# Mutations in a minibinder against a Bacteriovorax Hpt domain-containing protein

The binder covered a mostly helical surface of an Hpt domain-containing protein from Bacteriovorax, where arginines lay beside a patch of glycine, histidine, threonine and phenylalanine, and it reached the target's N-terminal loop. All structures and binding effects were computed rather than measured.

Target sequence: MEIMKDQQIVYLSRRQAEVAQLKESLAKDDFEFSQVVGHRLKGHGETFGFPQISALGVSLETAAKDRNMEKLKEIVKTLDDMVEENIRLINA

Starting binder, 89 residues: NAPLNAGATPAKEAKVDAGAEKLLKKMKKLLKKLKAAGPTSAAGLKIVRDAKTVIVNIKKLPAMLYNDRVDMLPILRSQRKQLIRKSKQ

This is the structural model for those sequences.
Amino acid sequence: MEIMKDQQIVYLSRRQAEVAQLKESLAKDDFEFSQVVGHRLKGHGETFGFPQISALGVSLETAAKDRNMEKLKEIVKTLDDMVEENIRLINA
Amino acid sequence: NAPLNAGATPAKEAKVDAGAEKLLKKMKKLLKKLKAAGPTSAAGLKIVRDAKTVIVNIKKLPAMLYNDRVDMLPILRSQRKQLIRKSKQ
Repeated sequence: MEIMKDQQIVYLSRRQAEVAQLKESLAKDDFEFSQVVGHRLKGHGETFGFPQISALGVSLETAAKDRNMEKLKEIVKTLDDMVEENIRLINA
Repeated sequence: NAPLNAGATPAKEAKVDAGAEKLLKKMKKLLKKLKAAGPTSAAGLKIVRDAKTVIVNIKKLPAMLYNDRVDMLPILRSQRKQLIRKSKQ
């Protein structure tokens, strides 16, 4: 069974909400939330058809463990852009 | 916590977790059969690697929020069925 576009849109919309939470956590210097989210993204991105989301999950988890705020902000922006772009592509 | 887990109840969590556990057992049996066949071709070796990957992904489910687990589990079930089909070709 191939993964369906409907499943991918629902998955990506949940990632939009998660990105908003990531931005809030970074504003509060909460690295633990980014570590947890990174671990989850690593675990499900590829299965839903987004291997780059899994790769960003690895990067996010690593940057969170290193408490690297500059890298975390960069990764969250990249994730936000990627999620938004994929929603546009699927809906096109 | 929040909206990302909307609709979760203890009964629904238990049902999804039981489904994942059952799938894990089925995948471990499948992997054992695939290894016992001793494949040497690139296609056969890929099927073994893919079976191992499905097992790893099932084991990642407990760390995920409920709604992601609910949506991921059918995809993993389908992946098992595809591996069985490919292994007979």

The starting binder made contact mainly through helices 2 and 3 and the loop between them. Its Asp68 and Asp71 formed salt bridges with target arginines, while its Met64, Met72 and Ile75 covered target Gly43, His44, Thr47 and Phe48. Every mutation was in the binder, and each variant was built from, and compared with, the best design so far.

(1) Provided Asp71 to Asn was present, the binder's hold on the target was predicted to loosen greatly. Asp71, in helix 3, had formed a salt bridge with target Arg14 and rested against target Phe48. The variant could not be placed reliably on the target. Since asparagine is similar in size but neutral, the charge probably mattered.

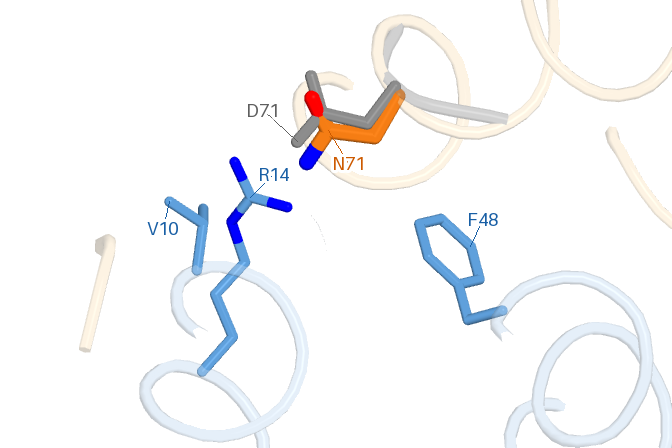
Asp71 to Asn, overlaid on the earlier pose, with the old side chain gray, the new one orange and target Val10, Arg14 and Phe48 blue. Each close-up shows one of several predicted models, with close polar atoms joined by dashes; the description keeps to bonds found in a majority of the models.

(2) For the Pro74 to Ala variant, the predicted affinity improved greatly, and the mutation was carried forward. Neither residue made steady contact with the target. Proline lacks the backbone amide hydrogen used in helical hydrogen bonding, so alanine may have steadied helix 3 and the contacting residues on either side.

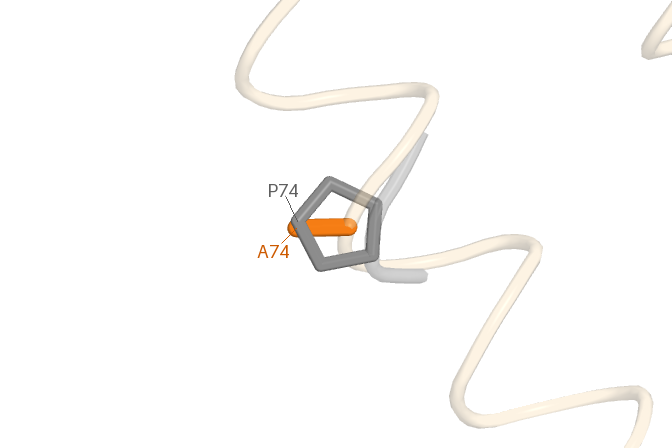
Pro74 to Ala, with no target residue near enough to draw.

(3) Relative to the best design so far, Ala63 to Glu, Asn67 to Asp and Asp68 to Leu made a far poorer predicted binder, with no dependable binding position. Previously, the Ala63 backbone had hydrogen-bonded to target Arg40, Asn67 had touched target Arg14, and Asp68 had paired with target Arg14 and Arg15. Leucine cannot form those salt bridges, a plausible cost that was not tested alone.

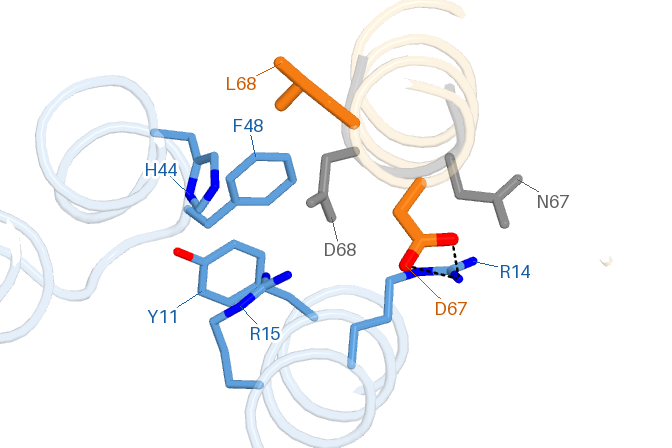
Asp68 to Leu and Asn67 to Asp near target Arg14, Arg15 and His44.

(4) With Leu65 to Glu present, the modelled hold loosened sharply. In the connecting loop, Leu65 had lain against target Arg40. Glutamate kept that contact and added a salt bridge, but came close to the like charge of target Glu18. Elsewhere, contacts with target Gly43, His44 and Thr47 were lost as others formed with target Met1 and Gln7. Repulsion and shifted packing may have outweighed the new ion pair.

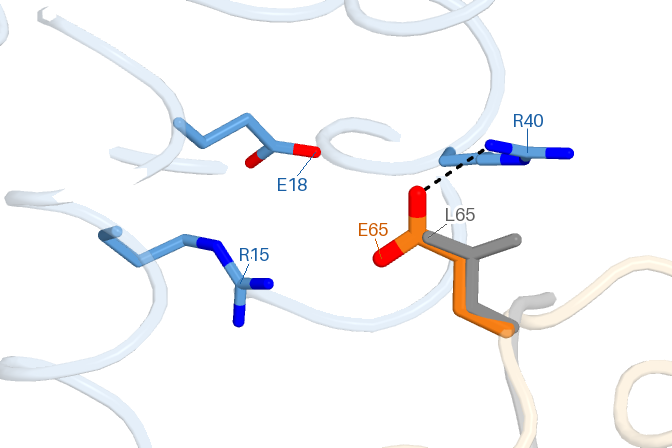
Leu65 to Glu among target Arg15, Glu18 and Arg40.

(5) For the variant combining Leu4 to Thr, Asn57 to His and Gln82 to Glu, the computed affinity declined steeply. Binder position 4 kept contact with target Arg14 but lost target Glu18. His57 met target Glu46 and hydrogen-bonded to target Thr47, which Asn57 had only grazed, while position 82 remained marginal. These modest changes did not explain so large a decline.

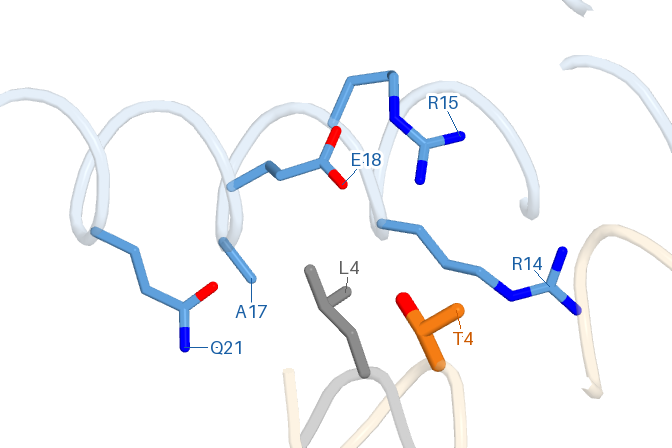
Leu4 to Thr near target Arg14, Ala17 and Glu18.

(6) Relative to the best design so far, now carrying Ala74, Asp71 to Asn made a much poorer binder in the prediction. The mutation again removed a charged partner of target Arg14, and no reliable complex emerged. The repeat supported a need for negative charge here.

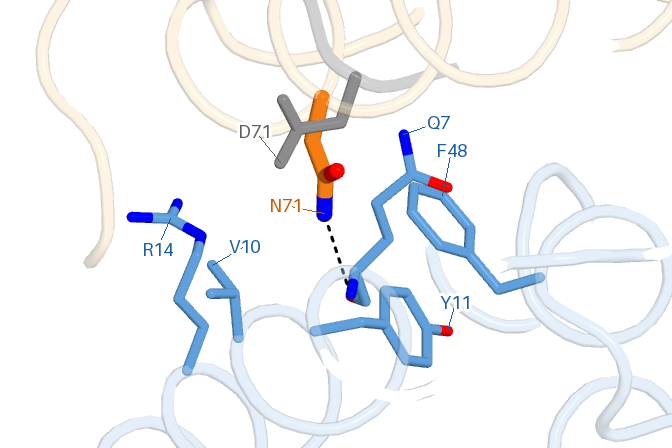
Asp71 to Asn near target Tyr11, Arg14 and Phe48.

(7) Provided Asn1 to Phe was present, the binder's hold was expected to stay about the same. At the binder's N terminus, asparagine had brushed target Gln21, whereas phenylalanine lay against target Ala17. A nonpolar contact from a presumably mobile chain end may have been worth little, and the mutation was not kept.

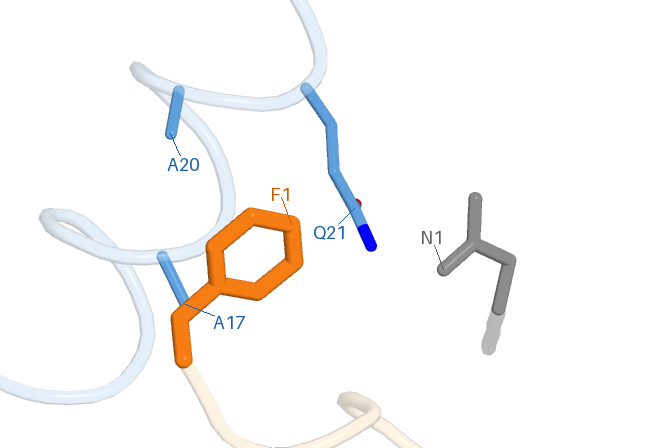
Asn1 to Phe near target Ala17, Ala20 and Gln21, with the old binder overlaid on the new pose.

(8) For the Met64 to Glu variant, the predicted affinity fell heavily, and the binder's placement became uncertain. Met64 had reached from the connecting loop to target Gly43 and His44. Burying a carboxylate costs it favorable contact with water, which this patch probably could not repay.

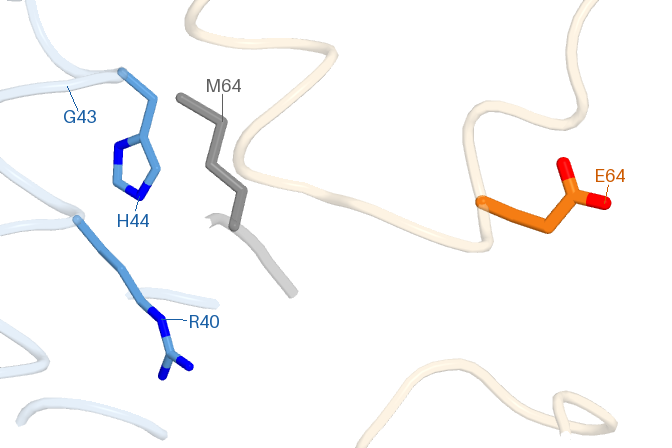
Met64 to Glu, overlaid on the earlier pose, beside target Arg40, Gly43 and His44.

(9) Compared with the best design so far, Leu4 to Met, Asp68 to Glu and Asp71 to Ser gave a far weaker predicted binder that lacked a reliable pose. Leu4 had contacted target Arg14 and Glu18, and both aspartates had formed salt bridges with that arginine. Serine removed one charge and glutamate extended the reach of the other, possibly disrupting the network, although no single mutation could be blamed.

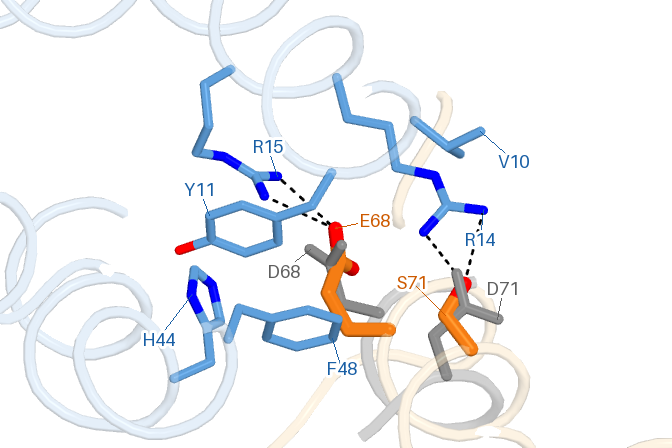
Asp68 to Glu and Asp71 to Ser near target Arg14, Arg15, His44 and Phe48.

(10) With Ala63 to Ile present, the modelled hold tightened, and this variant became the best design so far. At the end of helix 2, isoleucine preserved the backbone hydrogen bond to target Arg40 and added contact with target His39. The larger nonpolar side chain probably covered surface that alanine could not reach.

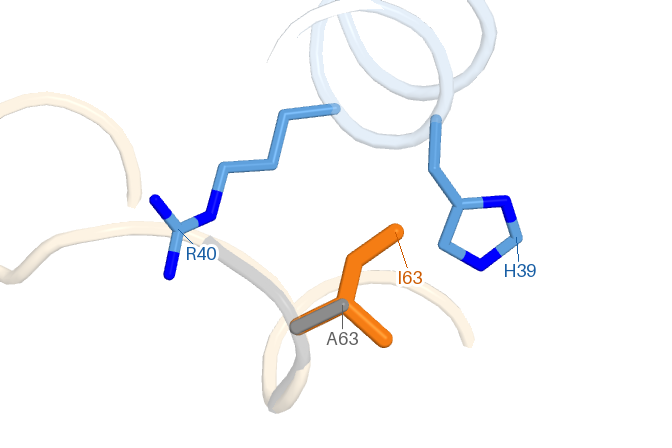
Ala63 to Ile beside target His39 and Arg40.

(11) For the Met72 to Gly variant, the computed affinity declined greatly, and no trustworthy pose was found. Met72, in helix 3, had nestled against target His44, Thr47 and Phe48. Glycine has no side chain and favors helices poorly, so lost packing or added flexibility, with nothing to offset it, was a likely cause.

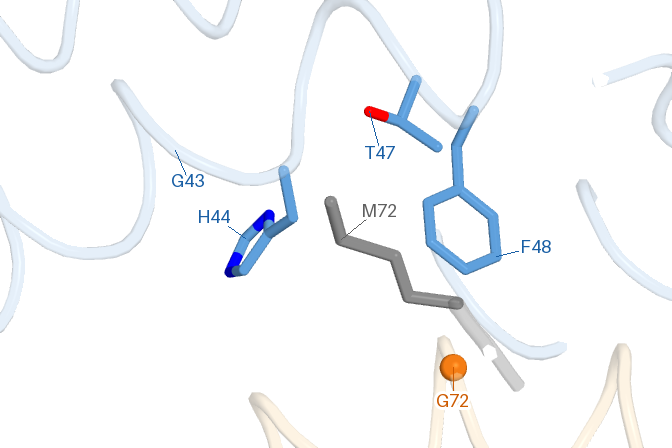
Met72 to Gly facing target Gly43, His44, Thr47 and Phe48.

(12) Relative to the best design so far, Leu4 to Ala, Val56 to Arg and Met72 to Gly made a better predicted binder, and all three were carried forward. Ala4 and Gly72 only skimmed the target where their predecessors had packed. In helix 2, however, Arg56 formed a salt bridge with target Glu46, whereas valine had made no steady contact. Binder Val54 gained contact with target Met1, and binder Asn57 with target Glu46 and Thr47. The backbone bond to target Arg40 disappeared, as did packing by binder Met64 on target Gly43 and binder Asn67 on target Arg14. The new helix 2 contacts may have offset the loss of methionine, but Arg56 was never tested alone.

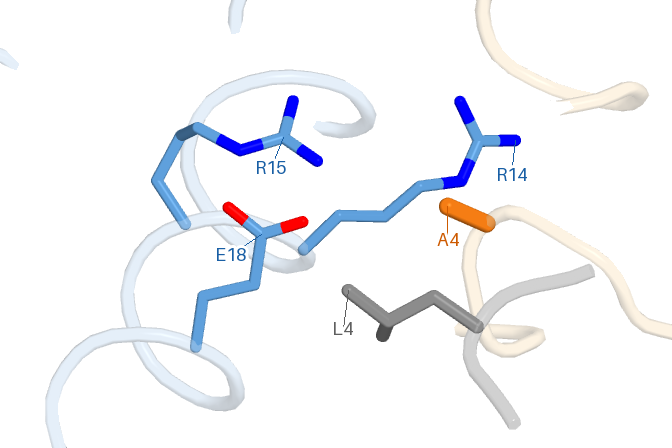
Leu4 to Ala near target Arg14, Arg15 and Glu18, with the old binder overlaid on the new pose.

(13) Provided Ala2 to Met was present, the binder's hold was predicted to loosen greatly. Ala2, in the binder's N-terminal loop, had scarcely reached target Arg14, yet the bulkier variant could not be positioned with confidence. The contacts offered no explanation.

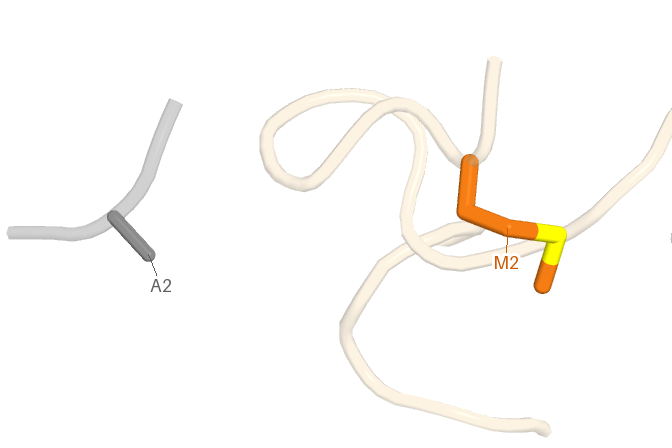
Ala2 to Met, overlaid on the earlier pose, with no target residue near enough to draw.

(14) For the Ile63 to Leu variant, the predicted affinity dropped sharply, leaving no dependable complex. Ile63 had fitted against target His39, Arg40 and Gly43. Leucine is the same size but branches one carbon farther from the backbone, suggesting that shape mattered here beyond nonpolar bulk.

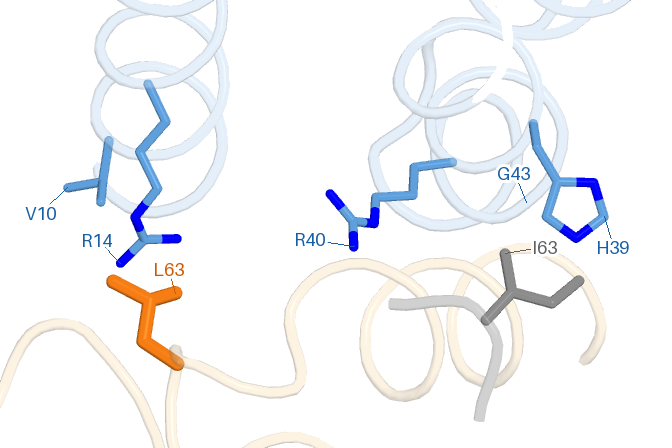
Ile63 to Leu, overlaid on the earlier pose, near target His39, Arg40 and Gly43.

(15) Against the best design so far, Asn67 to Asp produced a far poorer modelled binder of uncertain placement. Asn67, in helix 3, had lightly touched target Arg14. An acid might have been expected to suit that neighbor, so the contact did not account for the loss. Repulsion from binder Asp68 and Asp71 was one possibility.

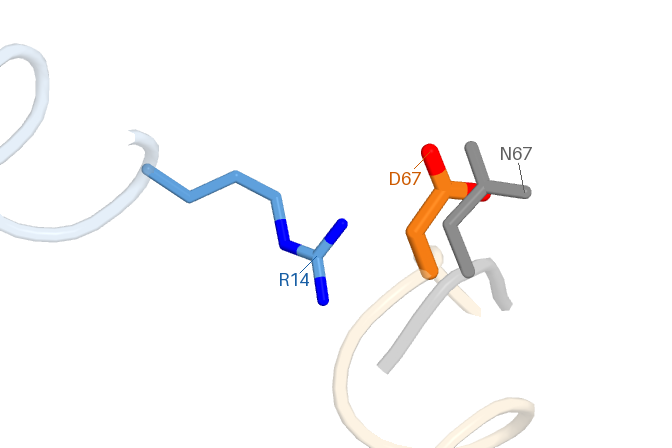
Asn67 to Asp beside target Arg14.

(16) With Asp50 to Asn, Lys60 to Asp and Ile63 to Thr present, the predicted hold was about unchanged, and these helix 2 mutations were not kept. Position 50 still touched target Met1. Position 60 stayed against target Gly43 but lost its salt bridge with target Glu46, and Thr63 retained only target His39 among isoleucine's partners. Threonine branches as isoleucine does, which may have helped, although opposing effects could also have cancelled.

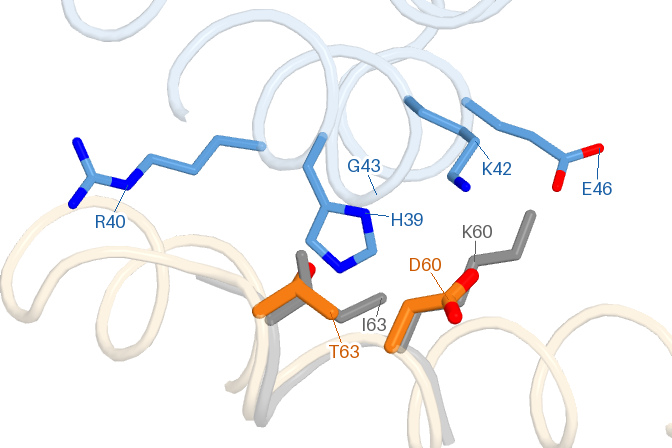
Ile63 to Thr and Lys60 to Asp near target His39, Arg40, Gly43 and Glu46.

(17) For the variant combining Asn1 to Ser, Asn67 to Asp and Gln82 to Glu, the computed affinity declined greatly, with no reliable pose. Asn1 and Asn67 had grazed target Ser13 and Arg14, respectively, while Gln82 had rested on target Glu2 and hydrogen-bonded to its backbone. Glutamate might have been repelled there, but Asn67 to Asp had already caused a large predicted loss alone.

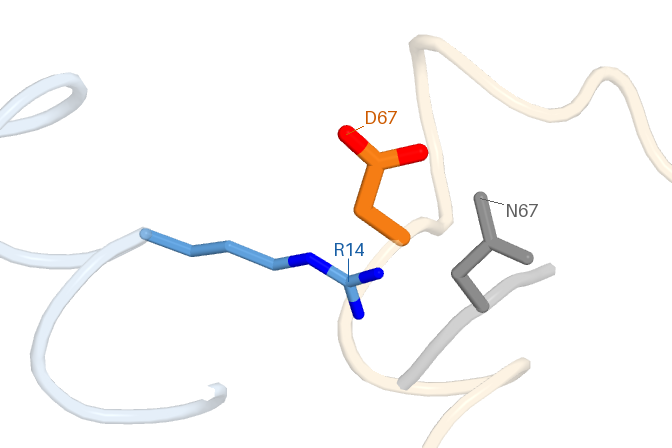
Asn67 to Asp, shown with target Arg14.

(18) Relative to the best design so far, Met64 to Asn made a much weaker predicted binder, whose position on the target was unresolved. Met64 had lain against target His44. Neutral asparagine fared poorly, as glutamate had earlier, suggesting that this site favored a long nonpolar side chain and that avoiding charge was not enough.

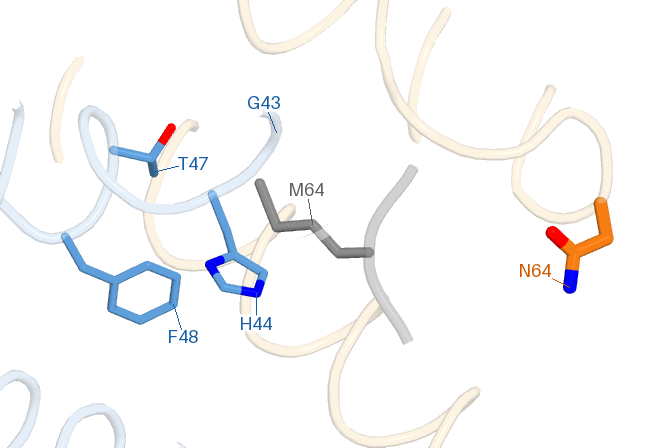
Met64 to Asn, overlaid on the earlier pose, near target Gly43, His44, Thr47 and Phe48.

The best design overall was variant 12, which differed from the start by Leu4 to Ala, Val56 to Arg, Ala63 to Ile, Met72 to Gly and Pro74 to Ala. Its interface was modelled with confidence, and it was predicted to bind far better than the starting design.

Final binder: NAPANAGATPAKEAKVDAGAEKLLKKMKKLLKKLKAAGPTSAAGLKIVRDAKTVIRNIKKLPIMLYNDRVDGLAILRSQRKQLIRKSKQ

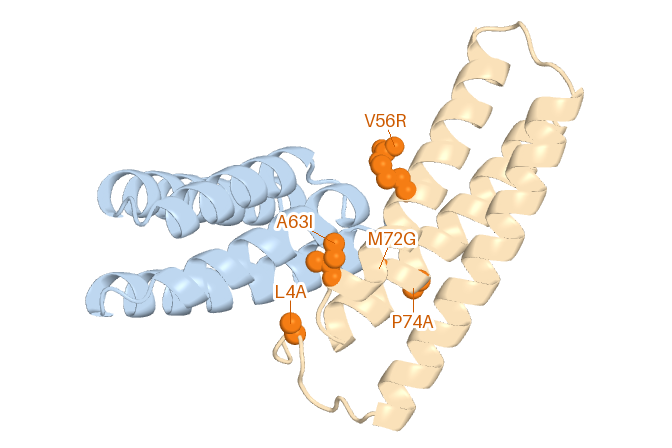
The final complex, with the target pale blue, the binder pale orange and side chains that differ from the start as orange spheres.

Overall, the predictions favored a binder with complementary charges flanking nonpolar packing. Binder Asp71 and Asp68 paired with target Arg14, and Asp68 also with target Arg15, with the clearest evidence for an acid at position 71. Binder Arg56 and Lys60 paired with target Glu46, although the first was introduced only in combination and the second was replaceable in one combination. Packing favored isoleucine at binder position 63 against target His39, methionine at 64 against target His44, and leucine at 65 against target Arg40. Binder Ile75 and Leu76 covered target Phe48 and Thr47, respectively, but were not varied.

The predictions disfavored proline at binder position 74, methionine at 2, leucine at 63 and polar replacements at 64. They also disfavored added acids at 65 and 67, even though target arginines lay next to both. Removing the side chain at position 72 was tolerated only alongside other mutations, in a design that gained contacts along helix 2.